# A nanobody against an acyl carrier protein

How does a binder grip a surface where greasy side chains sit among charged ones? Covering hydrocarbon releases water favorably, but burying a charge is costly without a partner. This site, on an acyl carrier protein from unclassified Nitrospirota, poses both problems.

Target: MAVRRTAVHRPQQSAVASQVMEALGDYLNKDQRKLGATLSLREDLGLDSLAIIELLYRIEEAFDLSIPDEDLEKLQTVGDVIVYIEHTLGPKTSPAAAKLTKAKKRK

Starting nanobody: QVQLVESGGGLVQAGDSLRLSCAASGRTFSIRAMGWFRQAPGKERERVASIFAASGTADYADSVKGRFTISRDNAKRTLYLQMNTLKPEDTAVYYCAALTRSREYYWGQGTQVTVSS

Computed backbone of the complex, before any changes:
Amino acid sequence: MAVRRTAVHRPQQSAVASQVMEALGDYLNKDQRKLGATLSLREDLGLDSLAIIELLYRIEEAFDLSIPDEDLEKLQTVGDVIVYIEHTLGPKTSPAAAKLTKAKKRK
Amino acid sequence: QVQLVESGGGLVQAGDSLRLSCAASGRTFSIRAMGWFRQAPGKERERVASIFAASGTADYADSVKGRFTISRDNAKRTLYLQMNTLKPEDTAVYYCAALTRSREYYWGQGTQVTVSS
């Protein structure tokens, strides 16, 4: 069976996708409009292991999450990062809600 | 904190091999990735190779693929760069780098590699 599209999804419609693209553009000093979910972090964006960790630290900070070492290996494309964050945050924990977590005190 | 000390540089002839070592000490448990970088006179520092500490997944600059191999000795906390088929263009100061869980980036002082034609 040939690849079938049962739903149309638009890249960068989610708040997570938009924030990841913005962070990636800032990190790479590149226009985020030239970035896409299918780009490989290593092969297409040229990131080495150190650069990938630095990028992920920015993402951890932006979304207030912690990415375990075993999950780092799974993040090979920009889309992998977006999906990982969306699954980690869940449907009711949006990027806006994550930024509002500053009300969650560490008292 | 982490301390990195490179060794193994020297003067060699084109076609020779050389192995660089980077001994890591201190809180090496916290290292998540390491790499080798180099800087030739008049040029910007460039990545040569890097590696995830946990998995050992490695990457290389196009200019060294097939000739250089990065590896890590788990027991000794030592990073290696095996450089085969050296070319005059490989002449540079080679630096070891590490990035830790606490988001700290550490560099060694560098070791000179000179490849004569």

Every structure and binding change here is a computational prediction rather than an observation. Numbering is sequential along each chain, not by antibody convention. Each trial mutates the binder and is compared with the incumbent, the best design so far.

## Trial 1: D59Y and L99W

Q: Can you tell me whether D59Y with L99W improves affinity?

A: No, predicted affinity drops sharply. In CDR2, D59 pairs with target R42 and hydrogen-bonds to target S49. In CDR3, L99 lies against target L50, I53, E54 and Y57. The variant has no reliable pose, so lost charge and added bulk are both only suspects.

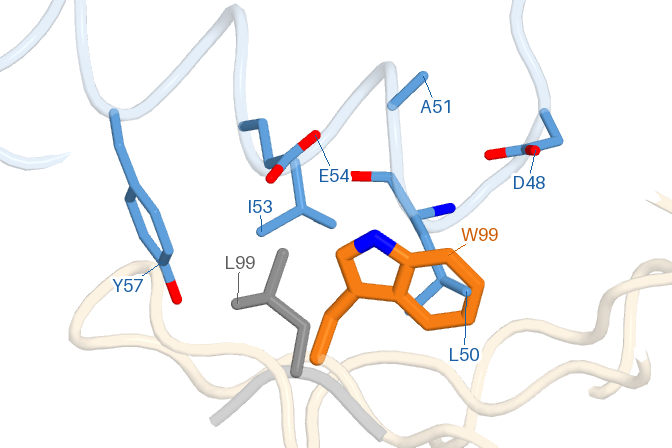
L99W, overlaid on the earlier pose near target L50, I53 and Y57, with the old side chain gray, the new orange and the target blue. Throughout, dashed lines are the polar contacts of just the one model drawn; the description keeps to bonds found in a majority of the models.

## Trial 2: F52I and A54S

Q: Do F52I and A54S improve binding, or are they a liability?

A: They improve predicted binding and are carried forward. I52 keeps phenylalanine's contacts with target S49 and I53, giving up R42 and E73. S54 rests against target D69, which alanine only grazes. A compact hydrophobe and a hydroxyl may suit this polar edge, but neither is tested alone.

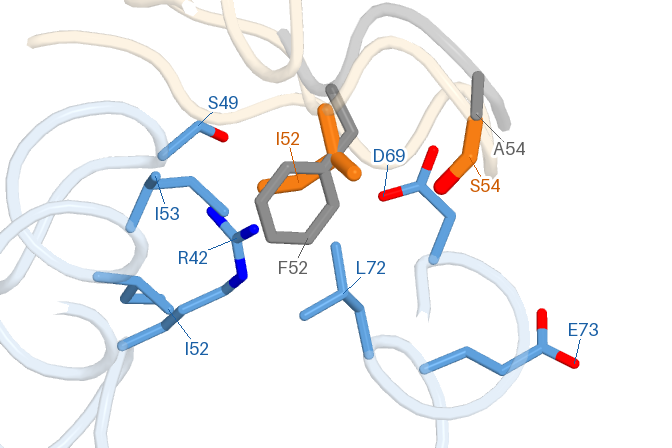
F52I and A54S with target S49, I53 and D69.

## Trial 3: T100M

Q: I'm curious: does T100M hold the target more firmly?

A: Yes, more firmly in the model, and it joins the incumbent. Both residues hydrogen-bond to target Y57 through their backbone, so the contacts don't explain the gain.

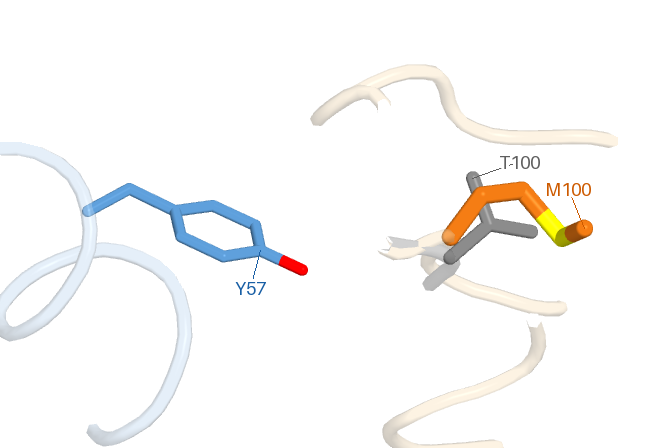
T100M beside target Y57.

## Trial 4: A53L and R103K

Q: What is your view: do A53L and R103K make the binder stick better?

A: Yes, predicted binding improves, and both are kept. K103 retains arginine's salt bridge to target E61 and contact with Y57, adding E54 and R58. Its slender chain may fit this helix better. Binder position 53 makes no lasting contact either way, though an indirect contribution remains possible.

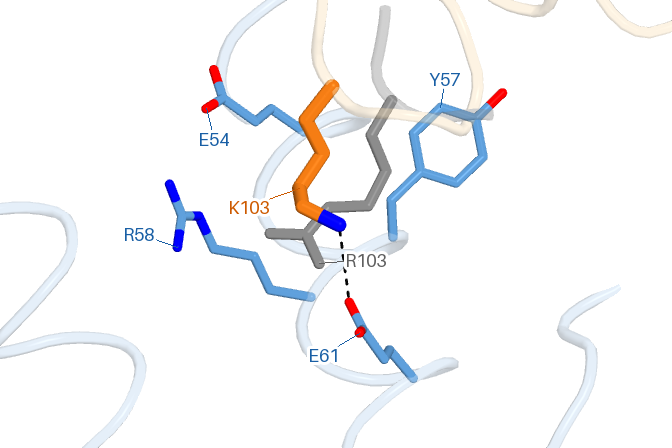
R103K with target E54, Y57, R58 and E61, the old binder overlaid on the new pose.

## Trial 5: S54Y

Q: Can you say whether S54Y improves affinity?

A: No, predicted affinity is steady, and serine stays. The tyrosine extends the contact from target D69 to E70, but this acidic loop apparently offers a ring little reward.

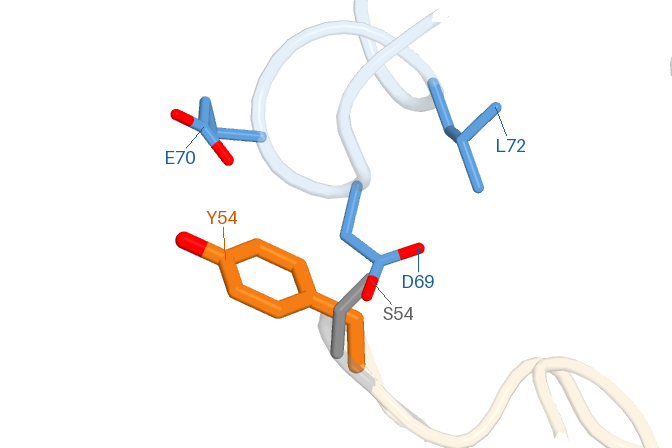
S54Y near target D69 and E70.

## Trial 6: T57Y and R101T

Q: Are T57Y and R101T an improvement or a liability?

A: They are a large predicted liability. The new CDR2 tyrosine keeps the backbone bond to target S49 and reaches R42. In CDR3, however, T101 loses arginine's salt bridge to target E60 and scarcely reaches target Y57. That loss is a plausible cause, though not isolated.

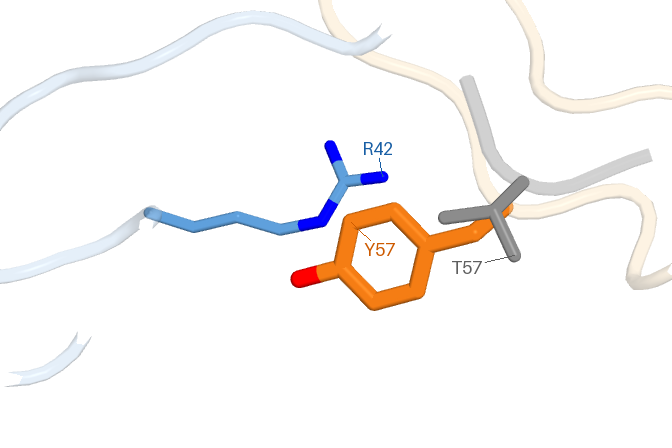
T57Y beside target R42.

## Trial 7: T57N

Q: Does T57N leave the target more firmly bound?

A: No, about as firmly in the model, so threonine stays. The hydrogen bond to target S49 uses the binder's backbone, which probably explains why another small polar residue serves.

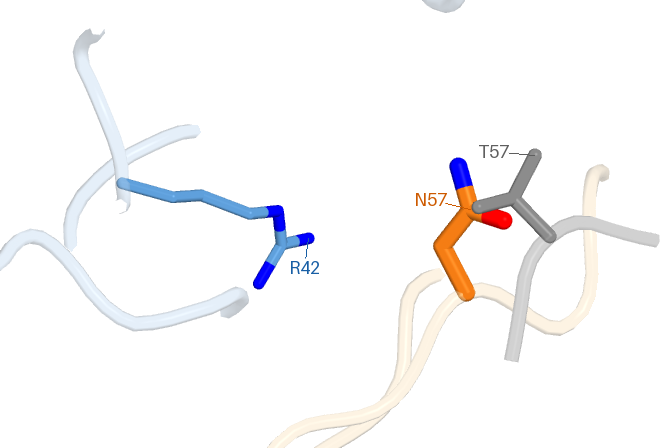
T57N beside target R42.

## Trial 8: L99D and K103N

Q: Would you say L99D and K103N make the binder stick better?

A: No, predicted binding is much worse, and no dependable pose emerges. Aspartate would bring negative charge to target L50, I53 and E54, while asparagine cannot replace lysine's salt bridge to target E61. Either could be costly.

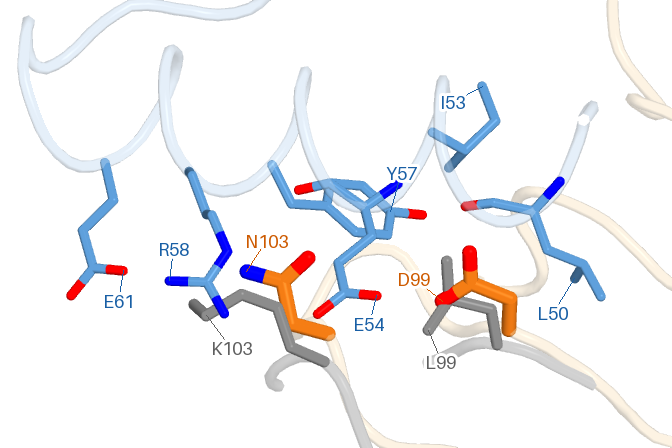
L99D and K103N, overlaid on the earlier pose near target L50, I53, E54 and E61.

## Trial 9: L99V and R101L

Q: Can you tell me whether L99V with R101L improves affinity?

A: No, predicted affinity falls steeply. The shorter V99 still touches target L50 and I53 but misses E54 and Y57. L101 forfeits the salt bridge to target E60 and only brushes Y57. Hydrophobicity alone seems no substitute for reach and charge.

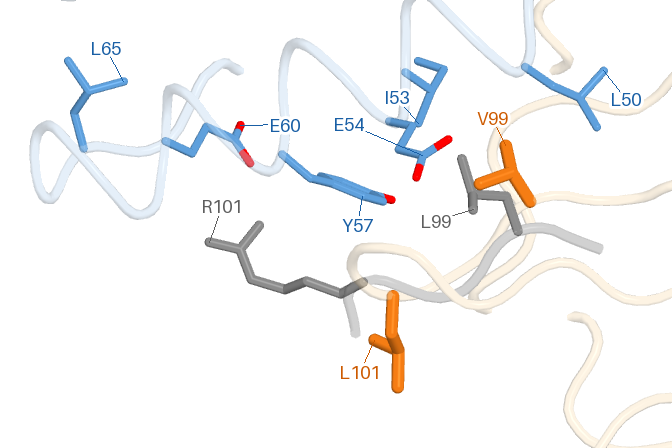
L99V and R101L with target L50, I53, Y57 and E60.

## Trial 10: T57N and R101W

Q: Does T57N with R101W help binding, or hurt it?

A: It is predicted to hurt greatly. W101 trades target Y57 and E60 for D69 and R106, binder R32 also loses its bridge to E60, and N57 loses its bond to target S49. Since T57N alone is neutral, R101W is the likelier cause.

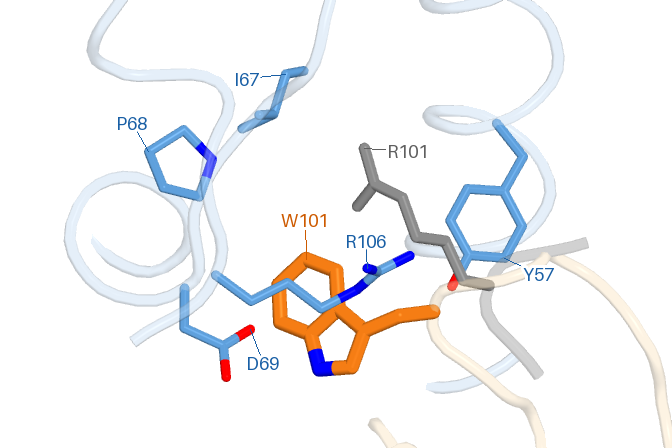
R101W with target Y57, D69 and R106, the old binder overlaid on the new pose.

## Trial 11: I51D and Y105F

Q: I wonder, do I51D and Y105F hold the target more firmly?

A: No, far less firmly in the model. F105 touches target L50 as tyrosine does, and position 51 stays marginal, while binder A33 loses target L50 and I53. Position 51 usually faces a nanobody's core, so a charge there may distort the binding surface.

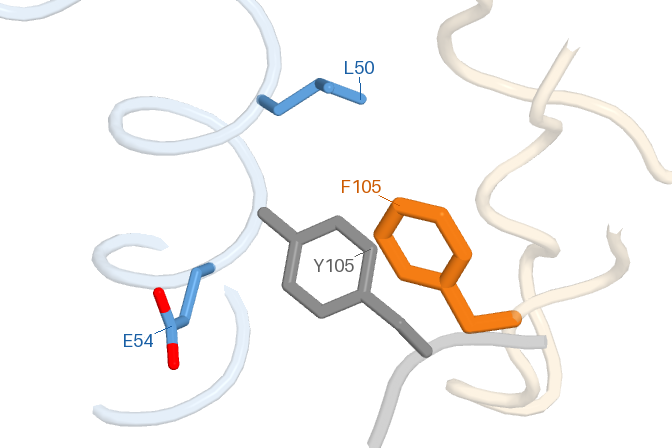
Y105F near target L50 and E54.

## Trial 12: R32K

Q: In your view, does R32K make the binder stick better?

A: No, predicted binding stays roughly where it is, and arginine remains. In CDR1, lysine preserves the contacts with target I53 and Y57, the bond to I67's backbone and the bridge to D69. Only the bridge to E60 goes, perhaps affordably because binder R101 also serves that glutamate.

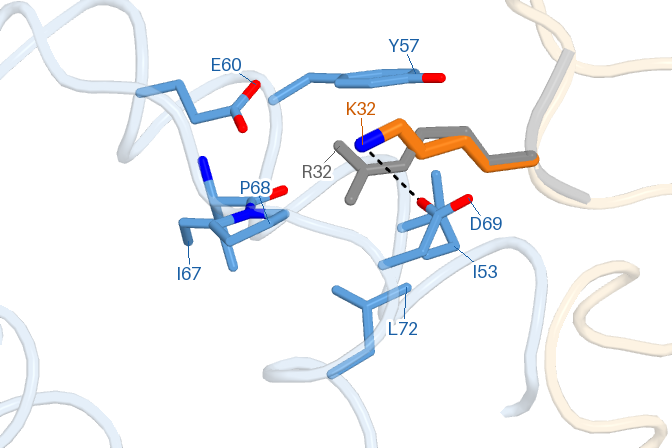
R32K among target Y57, E60, I67 and D69.

## Trial 13: S50W and K103R

Q: Can you say whether S50W with K103R improves affinity?

A: No, predicted affinity drops heavily. W50 still touches target L50 but loses serine's hydrogen bond to the target's S49 backbone. R103 bridges to target E60 instead of E61 and leaves E54 and R58. Earlier incumbents accommodate that arginine, so tryptophan's bulk is the stronger suspect.

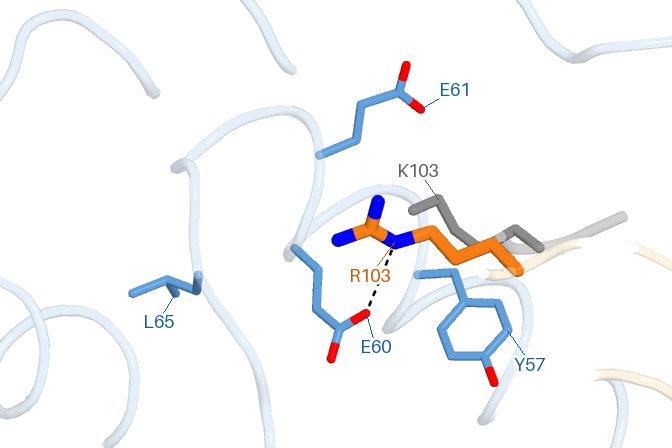
K103R with target Y57, E60 and E61, the old binder overlaid on the new pose.

## Trial 14: A33V

Q: Is A33V an improvement or a liability?

A: Neither; it is predicted to be neutral, and alanine stays. Valine adds target S49 to alanine's contacts with L50 and I53, but binder R32 loses I53 and binder T57 loses its bond to S49. Gains and losses may cancel.

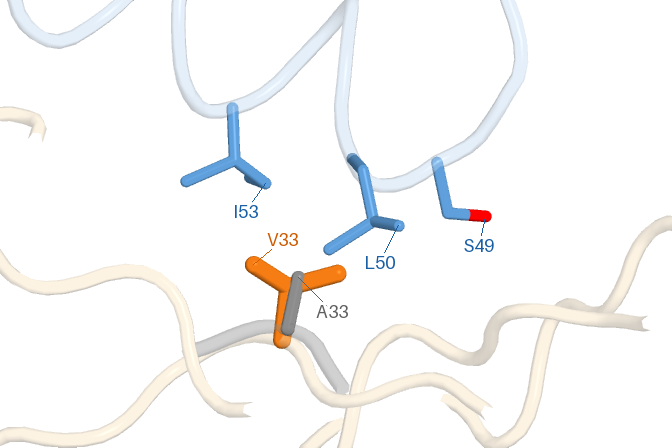
A33V against target S49, L50 and I53.

## Trial 15: L99M

Q: Does L99M leave the target more firmly bound?

A: No, the modelled hold is far weaker. Methionine keeps target I53 and E54 but loses L50 and Y57, and binder R101 also slips off Y57. This lone mutation suggests that leucine's branched shape matters beyond its greasiness.

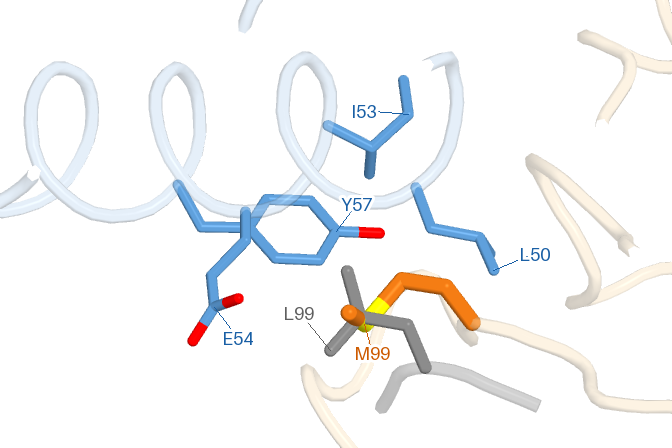
L99M with target L50, I53, E54 and Y57.

## Trial 16: G35I and Y105M

Q: Would you expect G35I and Y105M to make the binder stick better?

A: No, predicted binding is much worse. I35, in CDR1, presses on target L50, which glycine hardly touches, while M105 and binder A33 and F37 all lose that leucine. Isoleucine may fill space L50 needs, though the missing tyrosine ring could also matter.

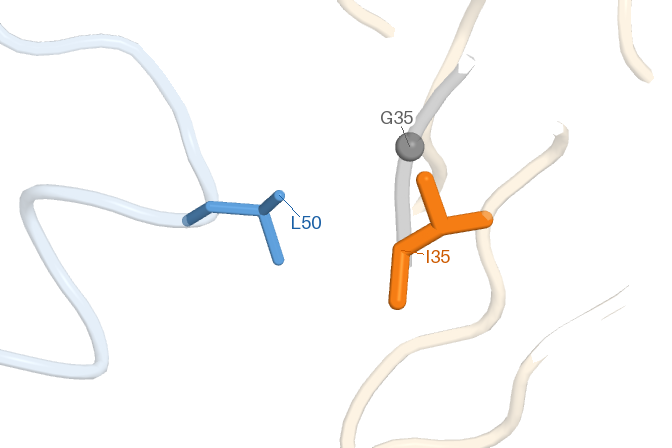
G35I beside target L50.

## Trial 17: S50R and I52K

Q: Can you tell me whether S50R with I52K improves affinity?

A: No, predicted affinity plunges, with no trustworthy pose. Long cations replace the serine that bonds to target S49 and the isoleucine against target I53. Even on an acidic target, this spot probably leaves them cramped and poorly solvated.

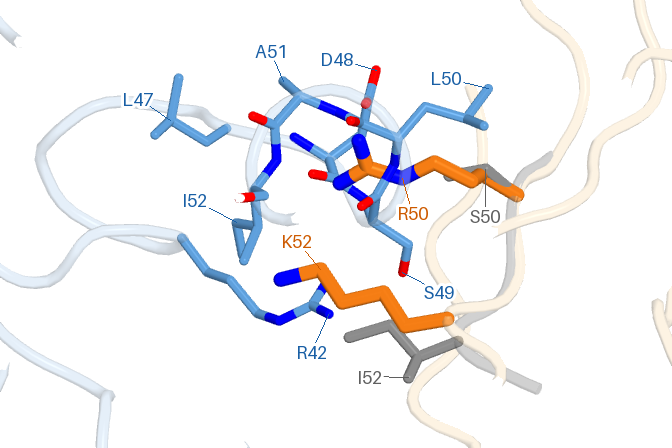
S50R and I52K, overlaid on the earlier pose near target D48, S49 and L50.

## What this target wants

The best design comes from trial 4 and carries F52I, A53L, A54S, T100M and R103K. It is predicted to bind far better than the start, with a confidently modelled interface.

Final sequence: QVQLVESGGGLVQAGDSLRLSCAASGRTFSIRAMGWFRQAPGKERERVASIILSSGTADYADSVKGRFTISRDNAKRTLYLQMNTLKPEDTAVYYCAALMRSKEYYWGQGTQVTVSS

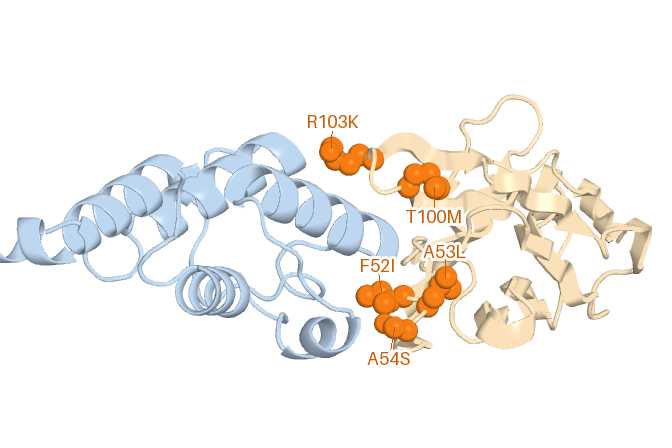
The final complex, target pale blue and binder pale orange, with side chains changed from the start as orange spheres.

The predictions favor a fitted hydrophobic center around target L50, I53 and Y57. The binder supplies leucine at 99, isoleucine at 52, aromatic rings at 37 and 105, and alanine or valine at 33, with glycine at 35 apparently leaving room.

Around that center they favor matched polar partners. Binder R32 (or lysine), R101 and K103 meet target D69, E60 and E61. Binder R47 pairs with target D48, and D59 with target R42, while binder S50 and D59 hydrogen-bond to target S49. Methionine is preferred to threonine at 100, for unclear reasons.

The predictions argue against replacing L99, even conservatively. With less certainty, because these mutations come in pairs, they also discourage removing the charge at 101, adding bulk at 35 or 50, and placing charges at 51 or 52.